Researcher: The target is an ArsR/SmtB family metalloregulator from Actinomycetota: MTERRNLTVEVFGALSDPVRLDLLAHIAASGPICVCHLEEALPYQQPRISKHLAVLRRAGLVTTRREGNWVYYSLEAQALEIARDFVDQLERSMHVPHLTGVCEEPE

The starting antibody Fv is: VH: EVQLVESGGGLVQPGGSLRLSCAASGFPFSLFYISWVRQAPGKGLEWVANINGGGSKTYYLDSLKGRFTISRDNAKNSLYLQMNSLRAEDTAVYYCARGTFFMENLFFPWGQGTLVTVSS VL: DIQMTQSPSSLSASVGDRVTITCRASQGISNDLAWYQQKPGKAPKLLLYAGDGLASGVPSRFSGSGSGTDFTLTISSLQPEDFATYYCQQYLSVPLTFGQGTKVEIK

Here is the predicted structure of the unmutated complex.
């Protein structure tokens, strides 16, 4: 329970940045890719890309594989499922009948 | 590496039609919003239209609605601008320019442009 | 529609000068402001995004500031290759709009 809550907060924290969203979308579409090719394809400079990739890796959203001197980044589906499951739970809760709560001022 | 190459410009008479193309390479084309931006000779930049990655949403400069149609073929990595009922004021260099996934209308990169001249 | 007004329309400067160009939006655009450089016969090139973010391949002598409605592009020490026309652009909402441009010429 606590581990799942911590992972959910970490995943949404990592998703809460426009550069990281661009990196994730690009990696998802291209498959395994190195930082130099991300810099060629996106308007961000390599130090900024590397910093954000580290945040994504710590949250489990990307994984790395080393081939020679190159590090390739790939999307990790398990972390995405954590985010999707939370959003799905919110959506299901929207359709559950609830009592009309009353906020009464103390007398 | 990452390239956008426009083609299809040329001389056309008023009232005529022209179809511009933009060939994309070096990036996952279907991910990105792409715009057409034009520049009349000696003038500034004017946004014409954009289209989302899937091709389901298009937006146009109001004065061009009904005359211009933006489209894309993701299987061919190609963007198009169909221009009908052309007028002299449509004379310009037409650029295709790519956004990013999240910053859909920040333009990086730009193509080299293709010249459209509308004249008798 | 959001109108973008640049100032000045043109300026003359010498190599080594500090150059400042301003851009004003007719309504708040948060920091959804880009700056482009254009040389004669060439396509525009992205210099800055998000008001102050330095784009890939752009030298650090270029900087940006501002948010909301008032934005500034600064070139700290003008180089021969910096003589060009500069445009600001808002990318908050369609129709996307550009400033009228600022031509920077050799004195």

Modeller: All structures and binding effects here are computed, and none has been tested experimentally.

Researcher: Numbering sequentially along the heavy (H:) and light (L:) chains, with target residues unprefixed, what about L to P at position H:31, F to W at H:102 and Y to R at L:49?

Modeller: H:L31 rests on A25, H:F102 covers P18 and L21, and L:Y49 lies against Y44 while hydrogen-bonding to R48. Predicted binding is greatly reduced, and no reliable complex emerges. Arginine may repel R48, or tryptophan crowd the helix, but their effects cannot be separated.

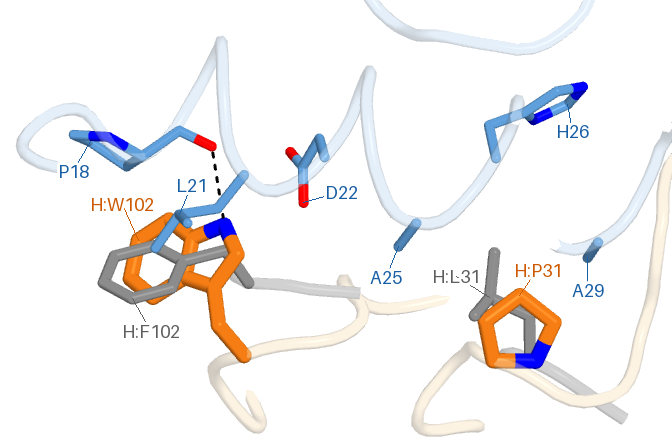
H:F102W and H:L31P near P18, L21 and A25, with old side chains gray, new ones orange and target residues blue. Only one of the repeated predictions is pictured each time, with dashes for its possible hydrogen bonds; only those that persist from model to model count as bonds in the text.

Researcher: And F to V at H:108, Y to V at L:49 and A to F at L:55?

Modeller: H:F108 sits against the target loop at L42 and P43, L:Y49 holds Y44 and R48, and the L:A55 backbone bonds to Q45. This candidate is predicted to be severely damaging. Its placement is uncertain; losing both aromatic rings plausibly undermines the hold on that loop.

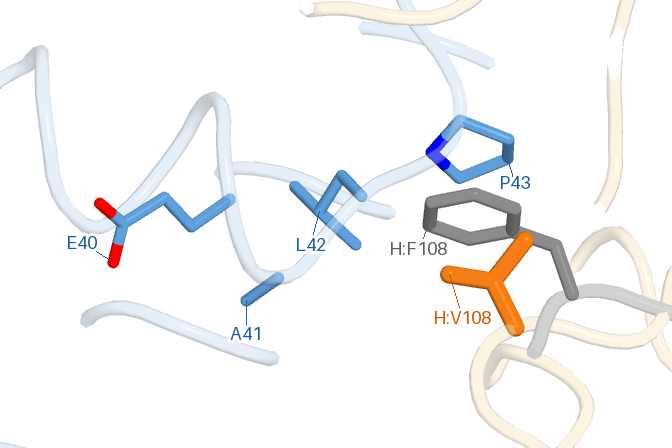
H:F108V beside L42 and P43.

Researcher: What about L to M at H:31, F to V at H:102 and S to V at L:93?

Modeller: H:L31 meets A25, H:F102 meets P18 and L21, and L:S93 has no consistent contact. Predicted binding is essentially unchanged. Methionine also reaches A29, and H:V102 keeps the packing and the backbone bond to D22, suggesting that ring is dispensable. L:V93 stays off the interface.

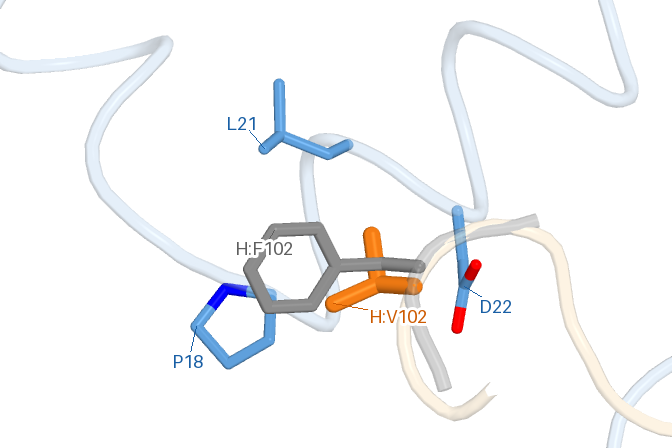
H:F102V with P18, L21 and D22.

Researcher: Suppose we take L to V at H:31, F to Y at H:101 and F to L at H:102?

Modeller: H:L31 and H:F101 touch A25, and H:F102 touches P18 and L21. Predicted binding is reduced. All these contacts survive, as do the backbone bonds to D22, so they leave the decline unexplained.

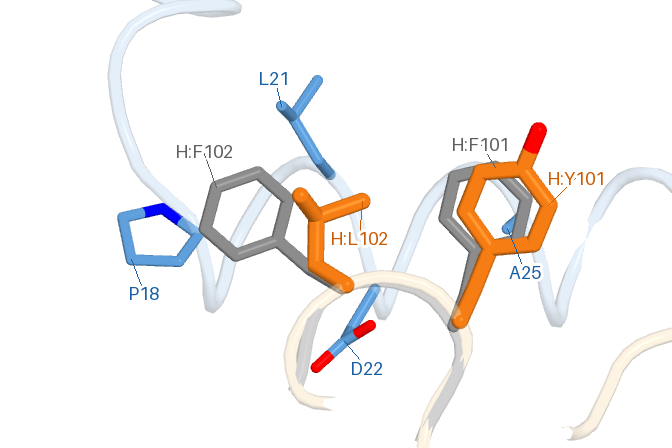
H:F102L and H:F101Y against P18, L21, D22 and A25.

Researcher: How about P to R at H:28, R to W at H:98 and F to V at H:108?

Modeller: H:P28 nestles against H26 and A29 on the target helix, H:R98 bonds to the A41 backbone, and H:F108 covers L42 and P43. Predicted binding is sharply reduced, with no convincing bound arrangement. Tryptophan probably cannot reproduce arginine's bond, though any of these mutations could contribute.

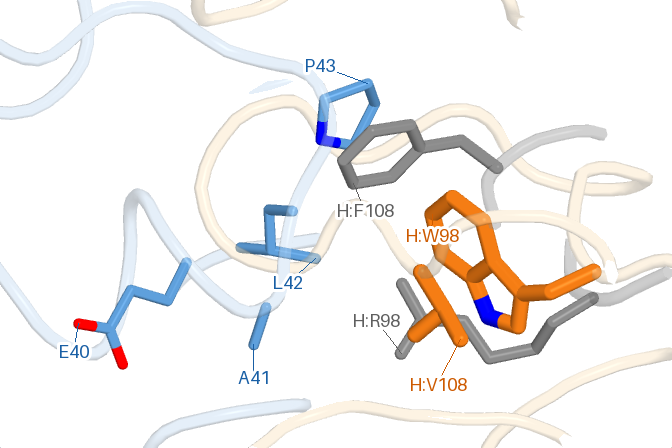
H:F108V and H:R98W near A41, L42 and P43, overlaid on the working design's pose.

Researcher: What of L to I at H:31, G to P at H:53 and F to A at H:102?

Modeller: H:L31 contacts A25, H:G53 has no regular partner, and H:F102 contacts P18 and L21. Predicted binding is improved, and this becomes the working design. Isoleucine spans A25 and A29, while alanine keeps the old contacts. H:F32 now reaches L42, H:F101 reaches L21 and H:M103 reaches P18. Less bulk may let CDR-H3 settle closer, though H:P53 could also help indirectly.

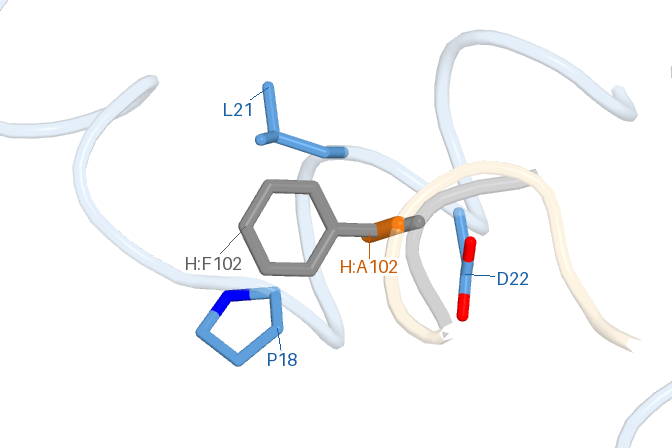
H:F102A beside P18, L21 and D22.

Researcher: And F to L at H:101 with F to H at H:108?

Modeller: H:F101 lies on L21 and A25, and H:F108 on L42 and P43. The pair is predicted to be damaging. Leucine retains only the backbone bond to D22, and histidine touches only P43. Lost nonpolar packing is a likely cause.

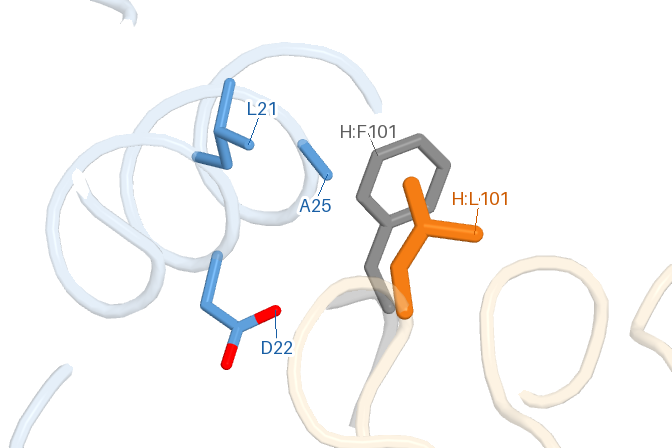
H:F101L near L21, D22 and A25.

Researcher: What about F to V at H:108 with Y to N at L:49?

Modeller: Their rings cover L42 and P43, and Y44 and R48, respectively. Predicted binding is heavily reduced. Valine loses L42, asparagine makes no lasting contact, and the L:S56 backbone bond to P43 disappears. A new salt bridge from L:D52 to R48 apparently cannot replace the aromatic support.

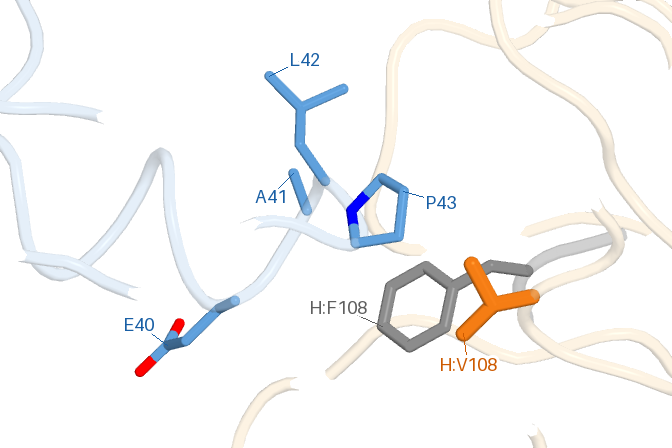
H:F108V with A41, L42 and P43.

Researcher: Consider F to I at H:27, F to Y at H:32 and T to I at H:100.

Modeller: H:F27 grazes the target's H26, H:F32 touches L42, and H:T100 hydrogen-bonds to D22 while resting on P43. These are predicted to be tolerated, with no clear gain, so the working design stays. H:I27 remains marginal, H:Y32 bonds to H26, and H:I100 loses its bond but reaches Y44. Gains and losses may cancel.

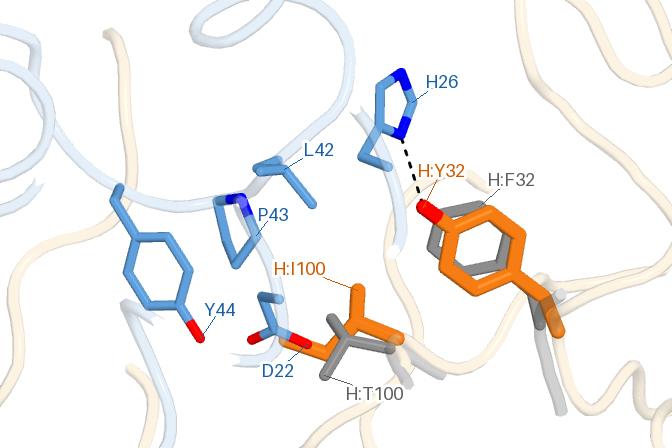
H:T100I and H:F32Y among D22, H26, P43 and Y44.

Researcher: How about L to Q at H:106 and S to R at L:56?

Modeller: H:L106 just brushes P43, while L:S56 touches it and bonds backbone to backbone. Predicted binding is reduced. Glutamine stays peripheral, and arginine adds bonds to the backbones of E39, E40 and L42. The contacts don't explain the loss, although immobilizing a flexible side chain carries a cost.

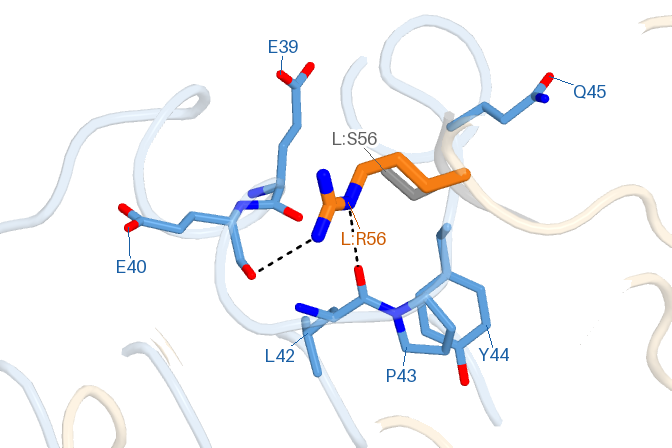
L:S56R alongside E39, E40, L42 and P43.

Researcher: And F to L at H:32 with F to W at H:108?

Modeller: Both phenylalanines touch L42, and H:F108 also meets P43. The combination is predicted to be advantageous and is carried forward. Leucine lets go of L42, while tryptophan spans A41, L42 and P43. Its broader ring may suit this nonpolar stretch, outweighing some packing lost at P18, L21 and D22, but neither mutation appears alone.

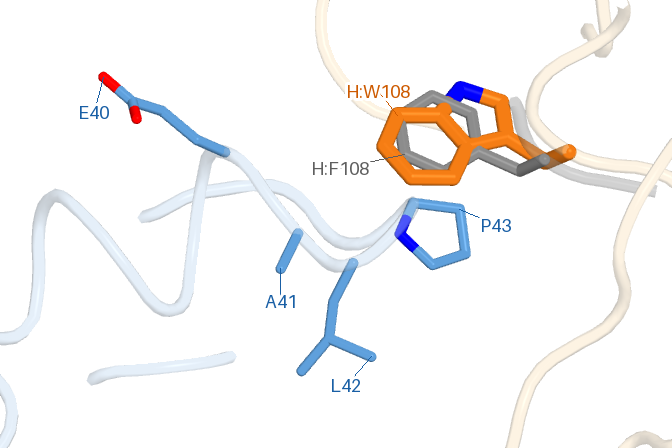
H:F108W against A41, L42 and P43.

Researcher: What about F to R at H:101, E to P at H:104 and N to G at H:105?

Modeller: H:F101 covers L21 and A25; the others have no stable contacts. Predicted binding is improved, making this the working design. Arginine keeps A25 and the backbone bond to D22. H:T100 and H:A102 regain packing on D22 and L21, and H:I31 reaches H26. Proline and glycine, still off the target, may shape CDR-H3, and the added positive charge may suit the acidic D22.

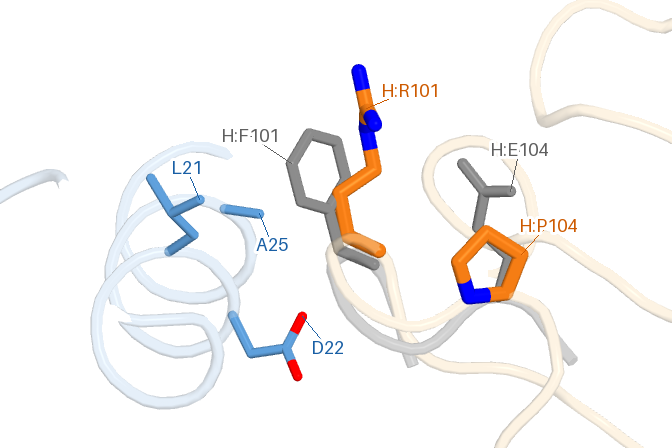
H:F101R and H:E104P, with L21, D22 and A25.

Researcher: Suppose we take L to Y at H:32, T to I at H:100 and L to Y at L:54?

Modeller: H:L32 skims the target's H26, H:T100 bonds to D22, and L:L54 rests on Q45. Predicted binding is strongly reduced. The tyrosines engage H26 and Q45, but isoleucine loses D22, and neighbors lose P18 and L21. The same residues at H:32 and H:100 are tolerated earlier, so the changed surroundings or L:Y54 may be responsible.

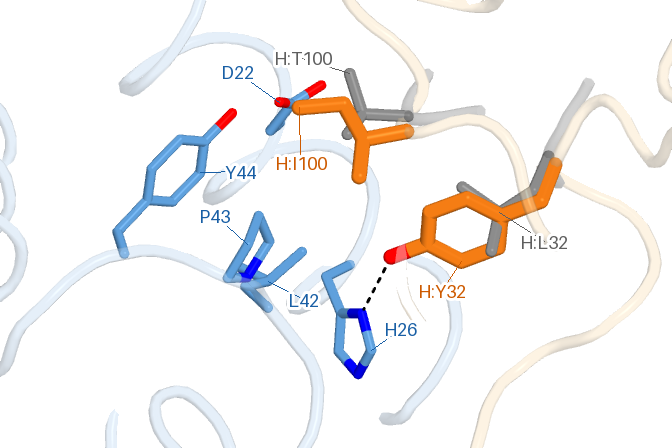
H:T100I and H:L32Y near D22, H26 and P43.

Researcher: What of T to K at H:100 and R to H at H:101?

Modeller: H:T100 fits between D22 and P43, and H:R101 touches A25, its backbone bonded to D22. The pair is predicted to be very damaging, leaving no trustworthy pose. Lysine's charge could complement D22, but it may be too long for this spot; histidine's share is unknown.

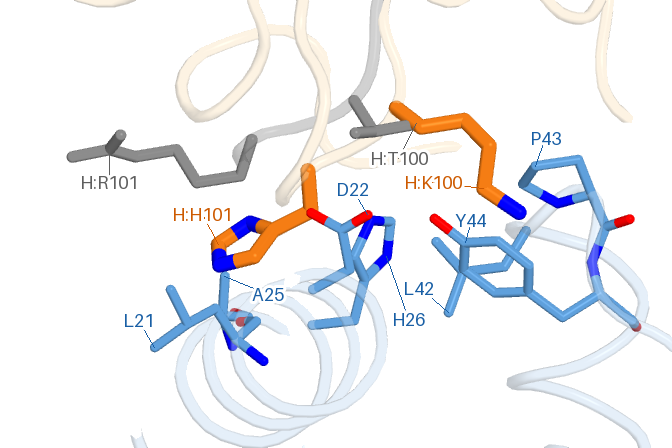
H:T100K and H:R101H near D22, A25 and P43, overlaid on the working design's pose.

Researcher: And P to Y at H:28, T to I at H:100 and A to E at H:102?

Modeller: H:P28 meets H26 and A29, H:T100 bonds to D22, and H:A102 meets P18 and L21. Predicted binding is drastically reduced, and the binder finds no dependable position. Glutamate would put negative charge beside D22 and a nonpolar patch, a plausible cause among several.

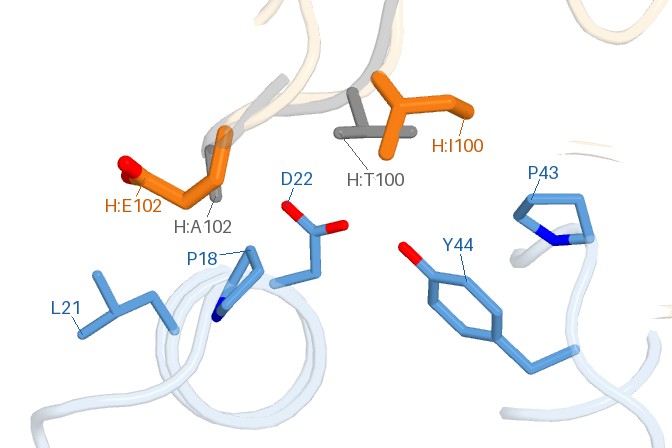
H:A102E and H:T100I with P18, L21, D22 and P43.

Researcher: Which design is best overall?

Modeller: The working design, whose predicted binding is greatly improved over the start, with moderate confidence in its interface. It carries H:I31, H:L32, H:P53, H:R101, H:A102, H:P104, H:G105 and H:W108: VH: EVQLVESGGGLVQPGGSLRLSCAASGFPFSILYISWVRQAPGKGLEWVANINPGGSKTYYLDSLKGRFTISRDNAKNSLYLQMNSLRAEDTAVYYCARGTRAMPGLFWPWGQGTLVTVSS VL: DIQMTQSPSSLSASVGDRVTITCRASQGISNDLAWYQQKPGKAPKLLLYAGDGLASGVPSRFSGSGSGTDFTLTISSLQPEDFATYYCQQYLSVPLTFGQGTKVEIK

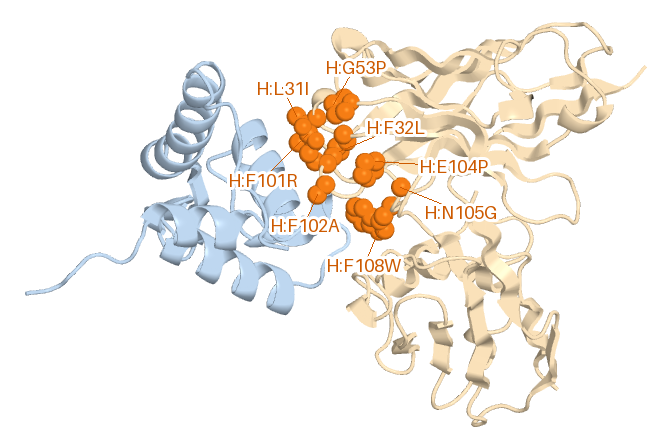
The final complex, with the target pale blue, the binder pale orange and mutated side chains as orange spheres.

Researcher: What does this target want from a binder?

Modeller: The predictions favor gripping both the helix from P18 to A29 and the stretch from A41 to R48, although grouped mutations leave individual preferences tentative. On the helix, they favor compact H:P28, aliphatic H:I31 and a small nonpolar residue at H:102. D22 takes hydrogen bonds from H:T100 and the backbone at H:101 and H:102, with arginine or phenylalanine fitting at H:101.

On the other stretch, they favor a large aromatic at H:108 over L42 and P43, H:M103 against Y44, and L:Y49 against Y44 and R48. H:R98 bonds to the A41 backbone, while the backbones of L:A55 and L:S56 hold Q45 and P43.

The predictions argue against shrinking H:108 or L:49, placing bulk or negative charge at H:102, and putting large side chains at H:28 or H:100. Extra hydrogen bonds alone do not ensure better predicted binding.